Researcher: The target is the organic solvent tolerance-like N-terminal domain-containing protein from bacteria.

Target sequence: MKGMKTIFSVLPLMALGECTQHFGTTTCGPGQIQMLDVAGMVYIHDTTVIGETKINGTAHARNSQLNALELNGLGQFNQVLVKGAAKVVGYLEATQSQFNQLTVVAEQLLLDQTEVGPIRIQSHAGQGPVIWLKNGSHVKGNICFEGDKGTVKLNGGASISGQVINGQIIETSK

Starting binder: MSYLILVAAIRTPDEPKVLTEKEAYADTLEEAKEIAEELLEEAEAEFPYGATIFGLVIDLTKSPSQVEATWRRTKDED

Predicted complex (target, then binder):
Amino acid sequence: MKGMKTIFSVLPLMALGECTQHFGTTTCGPGQIQMLDVAGMVYIHDTTVIGETKINGTAHARNSQLNALELNGLGQFNQVLVKGAAKVVGYLEATQSQFNQLTVVAEQLLLDQTEVGPIRIQSHAGQGPVIWLKNGSHVKGNICFEGDKGTVKLNGGASISGQVINGQIIETSK
Amino acid sequence: MSYLILVAAIRTPDEPKVLTEKEAYADTLEEAKEIAEELLEEAEAEFPYGATIFGLVIDLTKSPSQVEATWRRTKDED
């Protein structure tokens, strides 16, 4: 689509509530979309995704609501609610966010001011994965290290309601 | 572009932080894997310790796109 020409008065309908793409970068929001399946650099803001969100690459999300999430790569979430199942392969850091449940294939997970249901960690590297829970973050269920034995680092009043299975808890001052 | 390469370095053992994030594109899986290994070596040279480095090769010719290869480098060995 060359020329950036637009149609008449309804051009906003093509862009509003939808995502736009430019050379490997996808930007969504504000608005509501039915589903998201993209690769590359993805920026989501002020958006509700009704169905599944699948991202292969890097995702920056803020002030948004997602349902099921599959992320392969990097995720940096701020003020994001993930209502469905969430699976991340790579790295996730989330601030002021909420996850109903979270499965991670990674060596590190950072949750800051974030509430999450059960967490499952599926490490594949033979090293002990580490979950950082900071600044009042709360896990409303079990943390299960399904591969290597892991570590949960707590600080800033963070807490876990359930058990840490196949792992240990270390409280830190920082 | 047929393949996306993502290589990232995450600070360790201190509180995690994305230290670098590099992306590239390639036309074939073989080329993509070569670029991924080069970017991984570059990241290891830039962060010889204090980081976990990982890479992905993603096949963009499929819908949905598909992860074709992954690498994870341990925190610096000797």

Modeller: Every structure and effect here is predicted, and none rests on measured binding.

Researcher: Evaluate the effect of the binder swaps M1H and S65Q on affinity.

Modeller: Predicted affinity decreases. The binder's loop residue S65 hydrogen-bonds to target N56, whereas the longer glutamine reaches V38 and the A39 backbone instead. Position 1 hardly participates either way. Losing the N56 bonds may be the cost, and the starting design remains the incumbent.

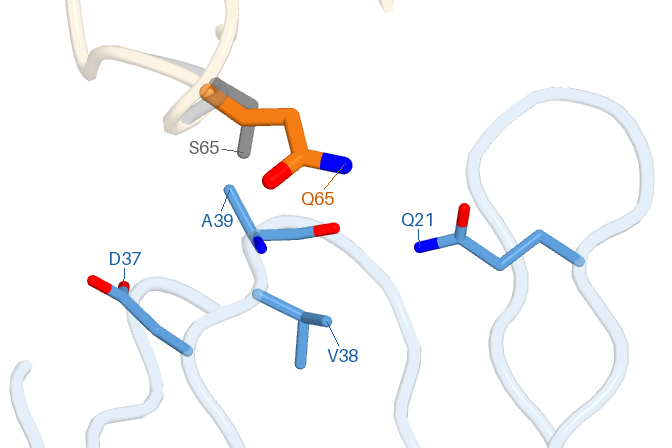
S65Q near target D37, V38 and A39, with the old binder overlaid on the new pose; old side chains are gray, new ones orange and target residues blue. These views use one predicted model apiece and draw its polar contacts as dashes; only those that persist from model to model count as bonds in the text.

Researcher: Is binding gained or reduced with L4G and I58E?

Modeller: Greatly reduced, by prediction. Binder L4, in strand 1, rests on target G40, and I58, in strand 3, on target N56. Glycine loses its contact and glutamate only grazes the area, suggesting this patch needs nonpolar bulk. Neither swap is kept.

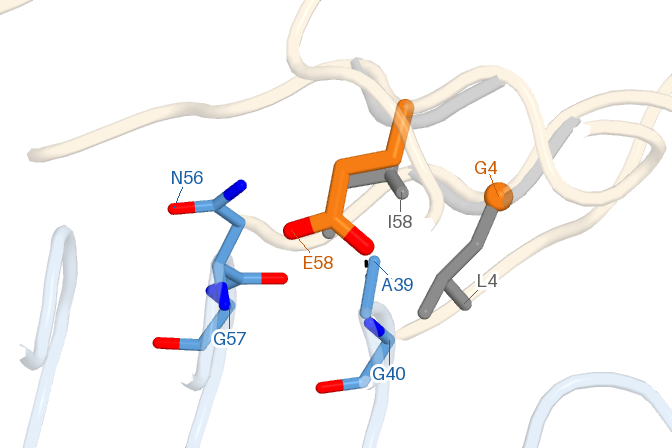
I58E and L4G near target G40 and N56, with the old binder overlaid on the new pose.

Researcher: Suppose E23F and T61S were introduced. What would happen to binding?

Modeller: It would likely improve, making this variant the incumbent. In binder strand 2, F23 keeps glutamate's contact with target M41 and adds G57. A ring plausibly suits methionine and an exposed glycine better than a charge does. Loop position 61 stays off the target, though its share isn't isolated.

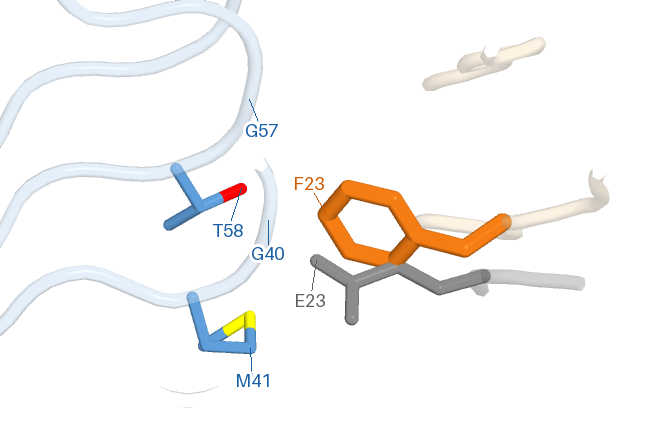
E23F with target G40, M41, G57 and T58.

Researcher: Tell me whether T12I with P16S tends to improve or spoil binding.

Modeller: It tends to spoil it in the model, so both loop swaps are dropped. Binder P16 nestles against target Y91, Q108 and W132, while serine hydrogen-bonds to E93 instead. I12 moves onto Y91, L110 and W132, but the pose shifts and binder R11 loses its backbone bond to Q108.

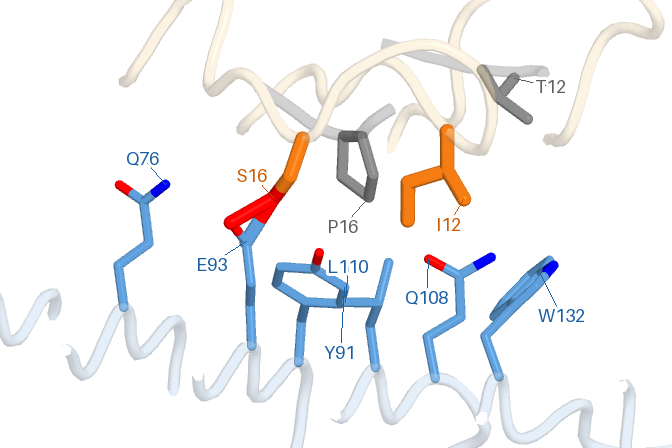
P16S and T12I near target Y91, E93 and W132, with the old binder overlaid on the new pose.

Researcher: Evaluate the effect of R72W.

Modeller: Predicted affinity increases, and this becomes the incumbent. In binder strand 4, arginine hydrogen-bonds to the target's V105 backbone and touches E107 and A125. Tryptophan gives up that bond but spreads across G90, V105, A106, E107, H124 and A125. Broad, flat coverage appears to be worth more here.

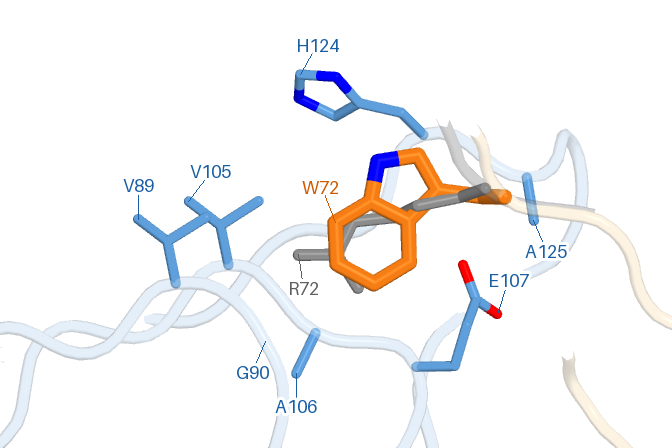
R72W with target G90, V105, A106, E107, H124 and A125.

Researcher: Is binding gained or reduced with D14G and P16D?

Modeller: Reduced, as modelled, so the incumbent stays. Binder loop position 14 is peripheral with either residue. D16 touches target L110 but abandons proline's contacts with Y91, Q108 and W132, and the R11 backbone bond goes again. A charge is probably a poor partner for those aromatic rings.

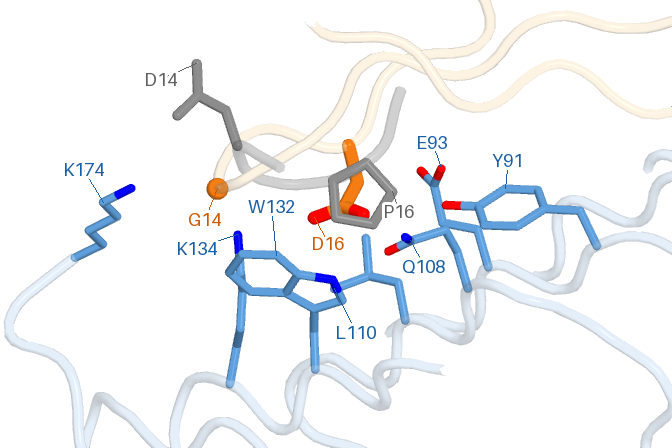
P16D and D14G with target Y91, Q108, L110 and W132.

Researcher: Suppose we introduce F54M and S65R. What happens?

Modeller: Probably little change in binding, and neither is kept. In binder strand 3, M54 retains target L74 and G90 but loses Y91. R65 trades serine's hydrogen bond to target N56 for packing there and a salt bridge to D37. The swaps may offset each other, or both may be neutral.

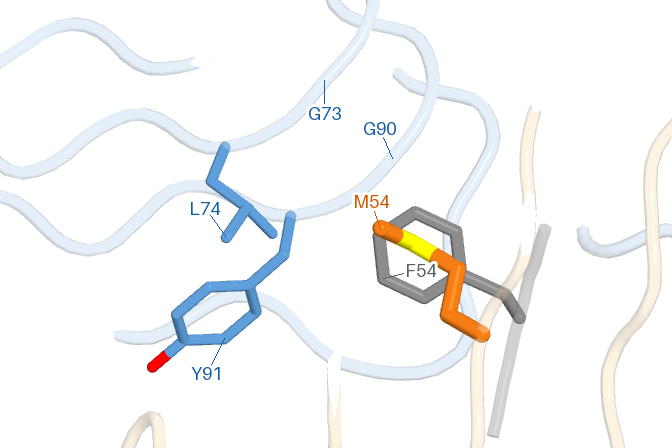
F54M with target G73, L74, G90 and Y91.

Researcher: Does combining E15D, P16G and L56F improve or spoil binding?

Modeller: It spoils predicted binding badly and is discarded. In the incumbent, E15 forms a salt bridge with target K134, P16 sits against Y91 and W132, and L56, in strand 3, meets target N72 and V89. The variant has no reliable pose, so shorter reach, a looser loop and crowding are only guesses.

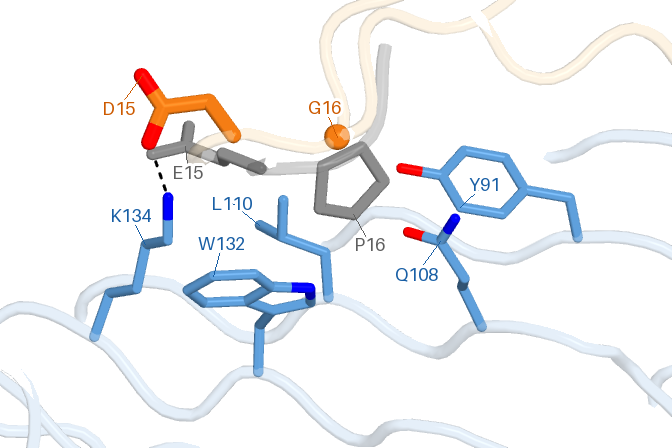
P16G and E15D with target Y91, W132 and K134.

Researcher: Evaluate T12Q, P13I and E21W together.

Modeller: There is no discernible effect on predicted affinity, and the incumbent stands. Binder loop positions 12 and 13 contribute little contact before or after. In strand 2, W21 keeps glutamate's contacts with target T58 and L74 and adds M41, so there seems to be room for bulk without any evident reward.

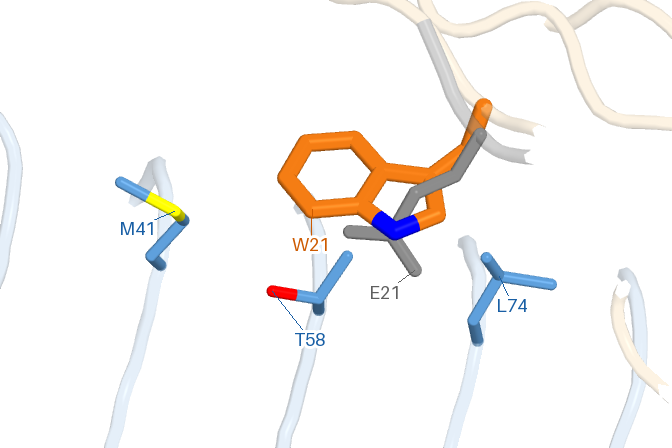
E21W with target M41, T58 and L74.

Researcher: Is binding gained or reduced with D14M and T74H?

Modeller: Neither; the prediction is about the same, so both loop swaps are left behind. Binder position 14 still only brushes target Q108 and W132. H74 hydrogen-bonds to target Q127, which threonine just skims, but a bond at the rim may gain little over one to water.

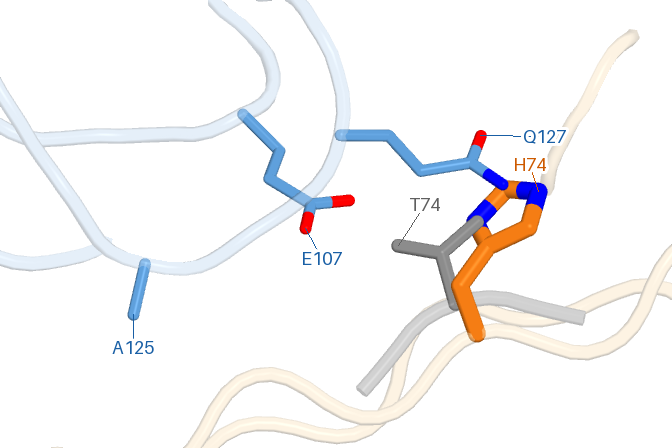
T74H with target E107, A125 and Q127.

Researcher: What would happen with A8I, E15Q and P64A?

Modeller: Binding would probably weaken sharply, so none is retained. Binder Q15 still touches target W132 and K134, but a neutral hydrogen bond replaces the salt bridge. I8, in strand 1, meets target L74 as alanine does, while binder E21 and F54 lose it, perhaps through crowding. Loop position 64 remains marginal. Either charge or crowding could be responsible.

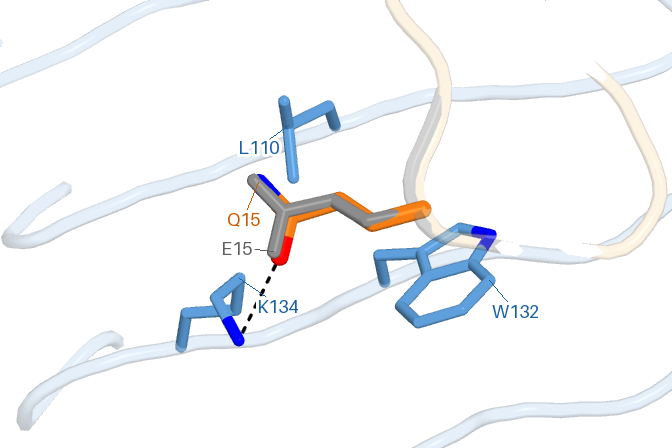
E15Q with target L110, W132 and K134.

Researcher: Tell me whether P16S alone improves or spoils binding.

Modeller: It tends to spoil predicted binding and is dropped. Serine again swaps the packing on target Y91, Q108 and W132 for a hydrogen bond to E93, and binder R11 loses its backbone bond. This isolates proline's value, probably as both a nonpolar contact and a brace for the loop.

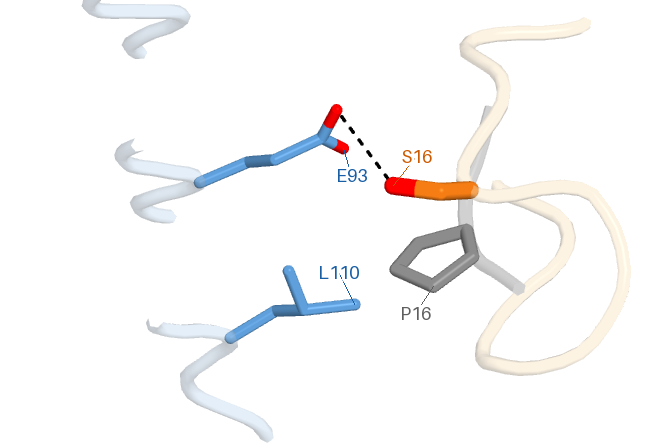
P16S near target E93 and L110, with the old binder overlaid on the new pose.

Researcher: Evaluate the effect of L60V and W72D.

Modeller: Predicted affinity decreases, leaving the incumbent in place. In a binder loop, the shorter V60 keeps target A39 but loses N56. D72 surrenders most of tryptophan's footprint and puts negative charge near target E107. That looks the likelier cause, though the swaps aren't separated.

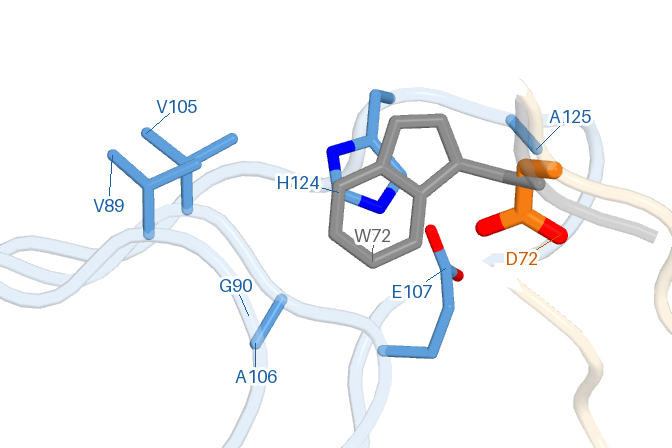
W72D with target G90, V105, E107 and A125.

Researcher: Is binding gained or reduced with L6P, E21D and T74G?

Modeller: Gained, by prediction, and all are carried forward. The shorter D21 adds a hydrogen bond to target T58 while still touching L74. P6, in binder strand 1, gives up target G57, and G74 has no lasting contact. Elsewhere, the binder's I10 backbone and T52 gain hydrogen bonds to target Q108. The sheet may settle better, but no single swap can take the credit.

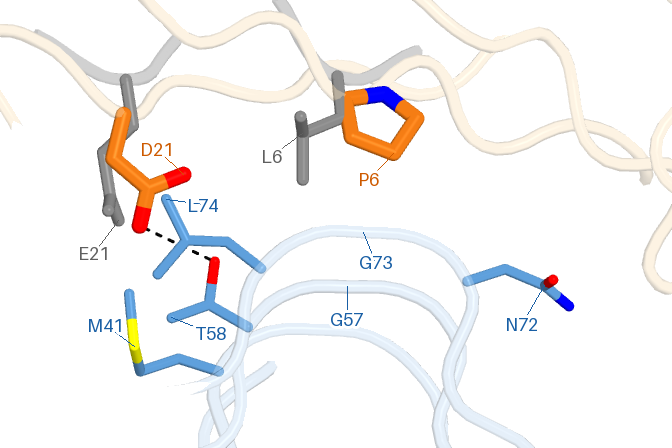
E21D and L6P with target G57, T58, N72 and L74.

Researcher: Suppose I58L were introduced. What would happen?

Modeller: Binding would probably weaken a great deal, so isoleucine stays. Leucine touches the same target residues, N56 and N72, yet the pose shifts. Binder I10 and R11 lose their backbone bonds to target Q108, and P13 its bond to K153. The local contacts don't explain this; perhaps isoleucine's branching near the backbone holds strand 3 in position.

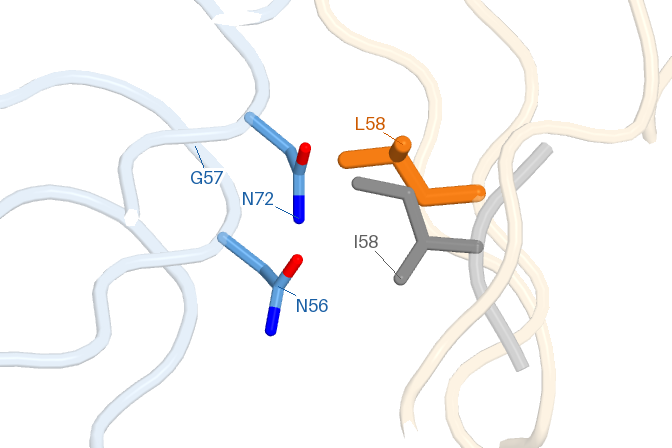
I58L with target N56, G57 and N72.

Researcher: Does I10V tend to improve or spoil binding?

Modeller: It seems to do neither in the model, and isn't adopted. In binder strand 1, valine preserves both the packing on target Y91 and the backbone bond to Q108, so isoleucine's extra carbon appears dispensable.

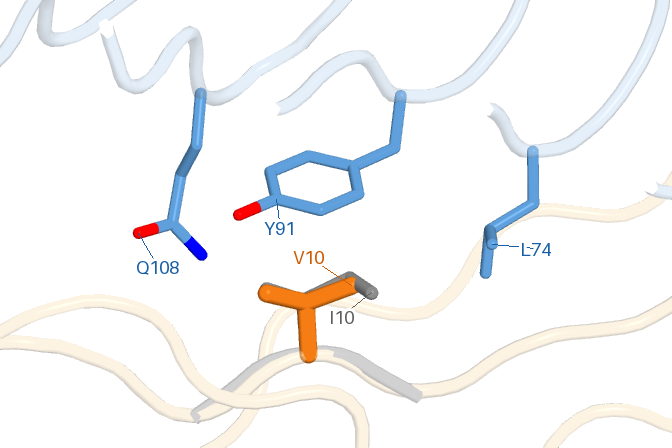
I10V with target L74, Y91 and Q108.

Researcher: Which design is best overall?

Modeller: The incumbent carrying L6P, E21D, E23F, T61S, R72W and T74G. It is predicted to bind far better than the start, with a confidently modelled interface.

Final binder: MSYLIPVAAIRTPDEPKVLTDKFAYADTLEEAKEIAEELLEEAEAEFPYGATIFGLVIDLSKSPSQVEATWWRGKDED

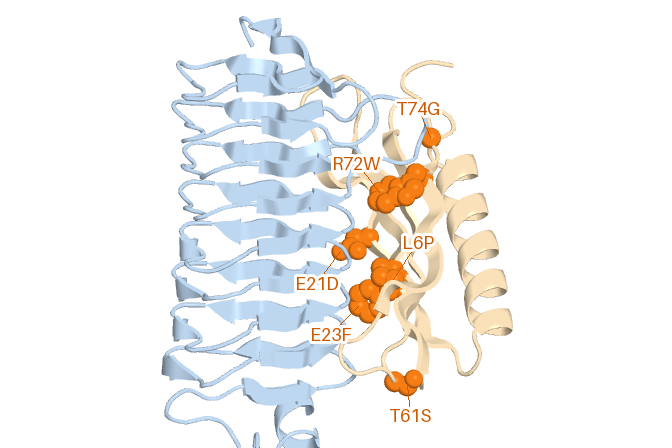
The final complex, with the target pale blue, the binder pale orange and side chains that differ from the start as orange spheres.

Researcher: What does this target want from a binder?

Modeller: The predictions favor nonpolar coverage of its strands, held in place by well-positioned polar bonds. The clearest preferences are binder W72 over the target patch around V105 and A125, P16 against Y91 and W132, and isoleucine specifically at 58, beside N56 and N72. Position 10 accepts isoleucine or valine, and the backbone there and at 11 should stay bonded to target Q108.

Evidence from combined swaps also favors binder F23 on target M41, D21 bonded to T58, and E15 paired with K134. The predictions argue against small polar replacements for P16, an acid at binder 72 near target E107, and stripping nonpolar bulk from binder positions 4 and 58 together. Extra contacts at the rim, such as histidine at binder 74, bring no evident predicted gain.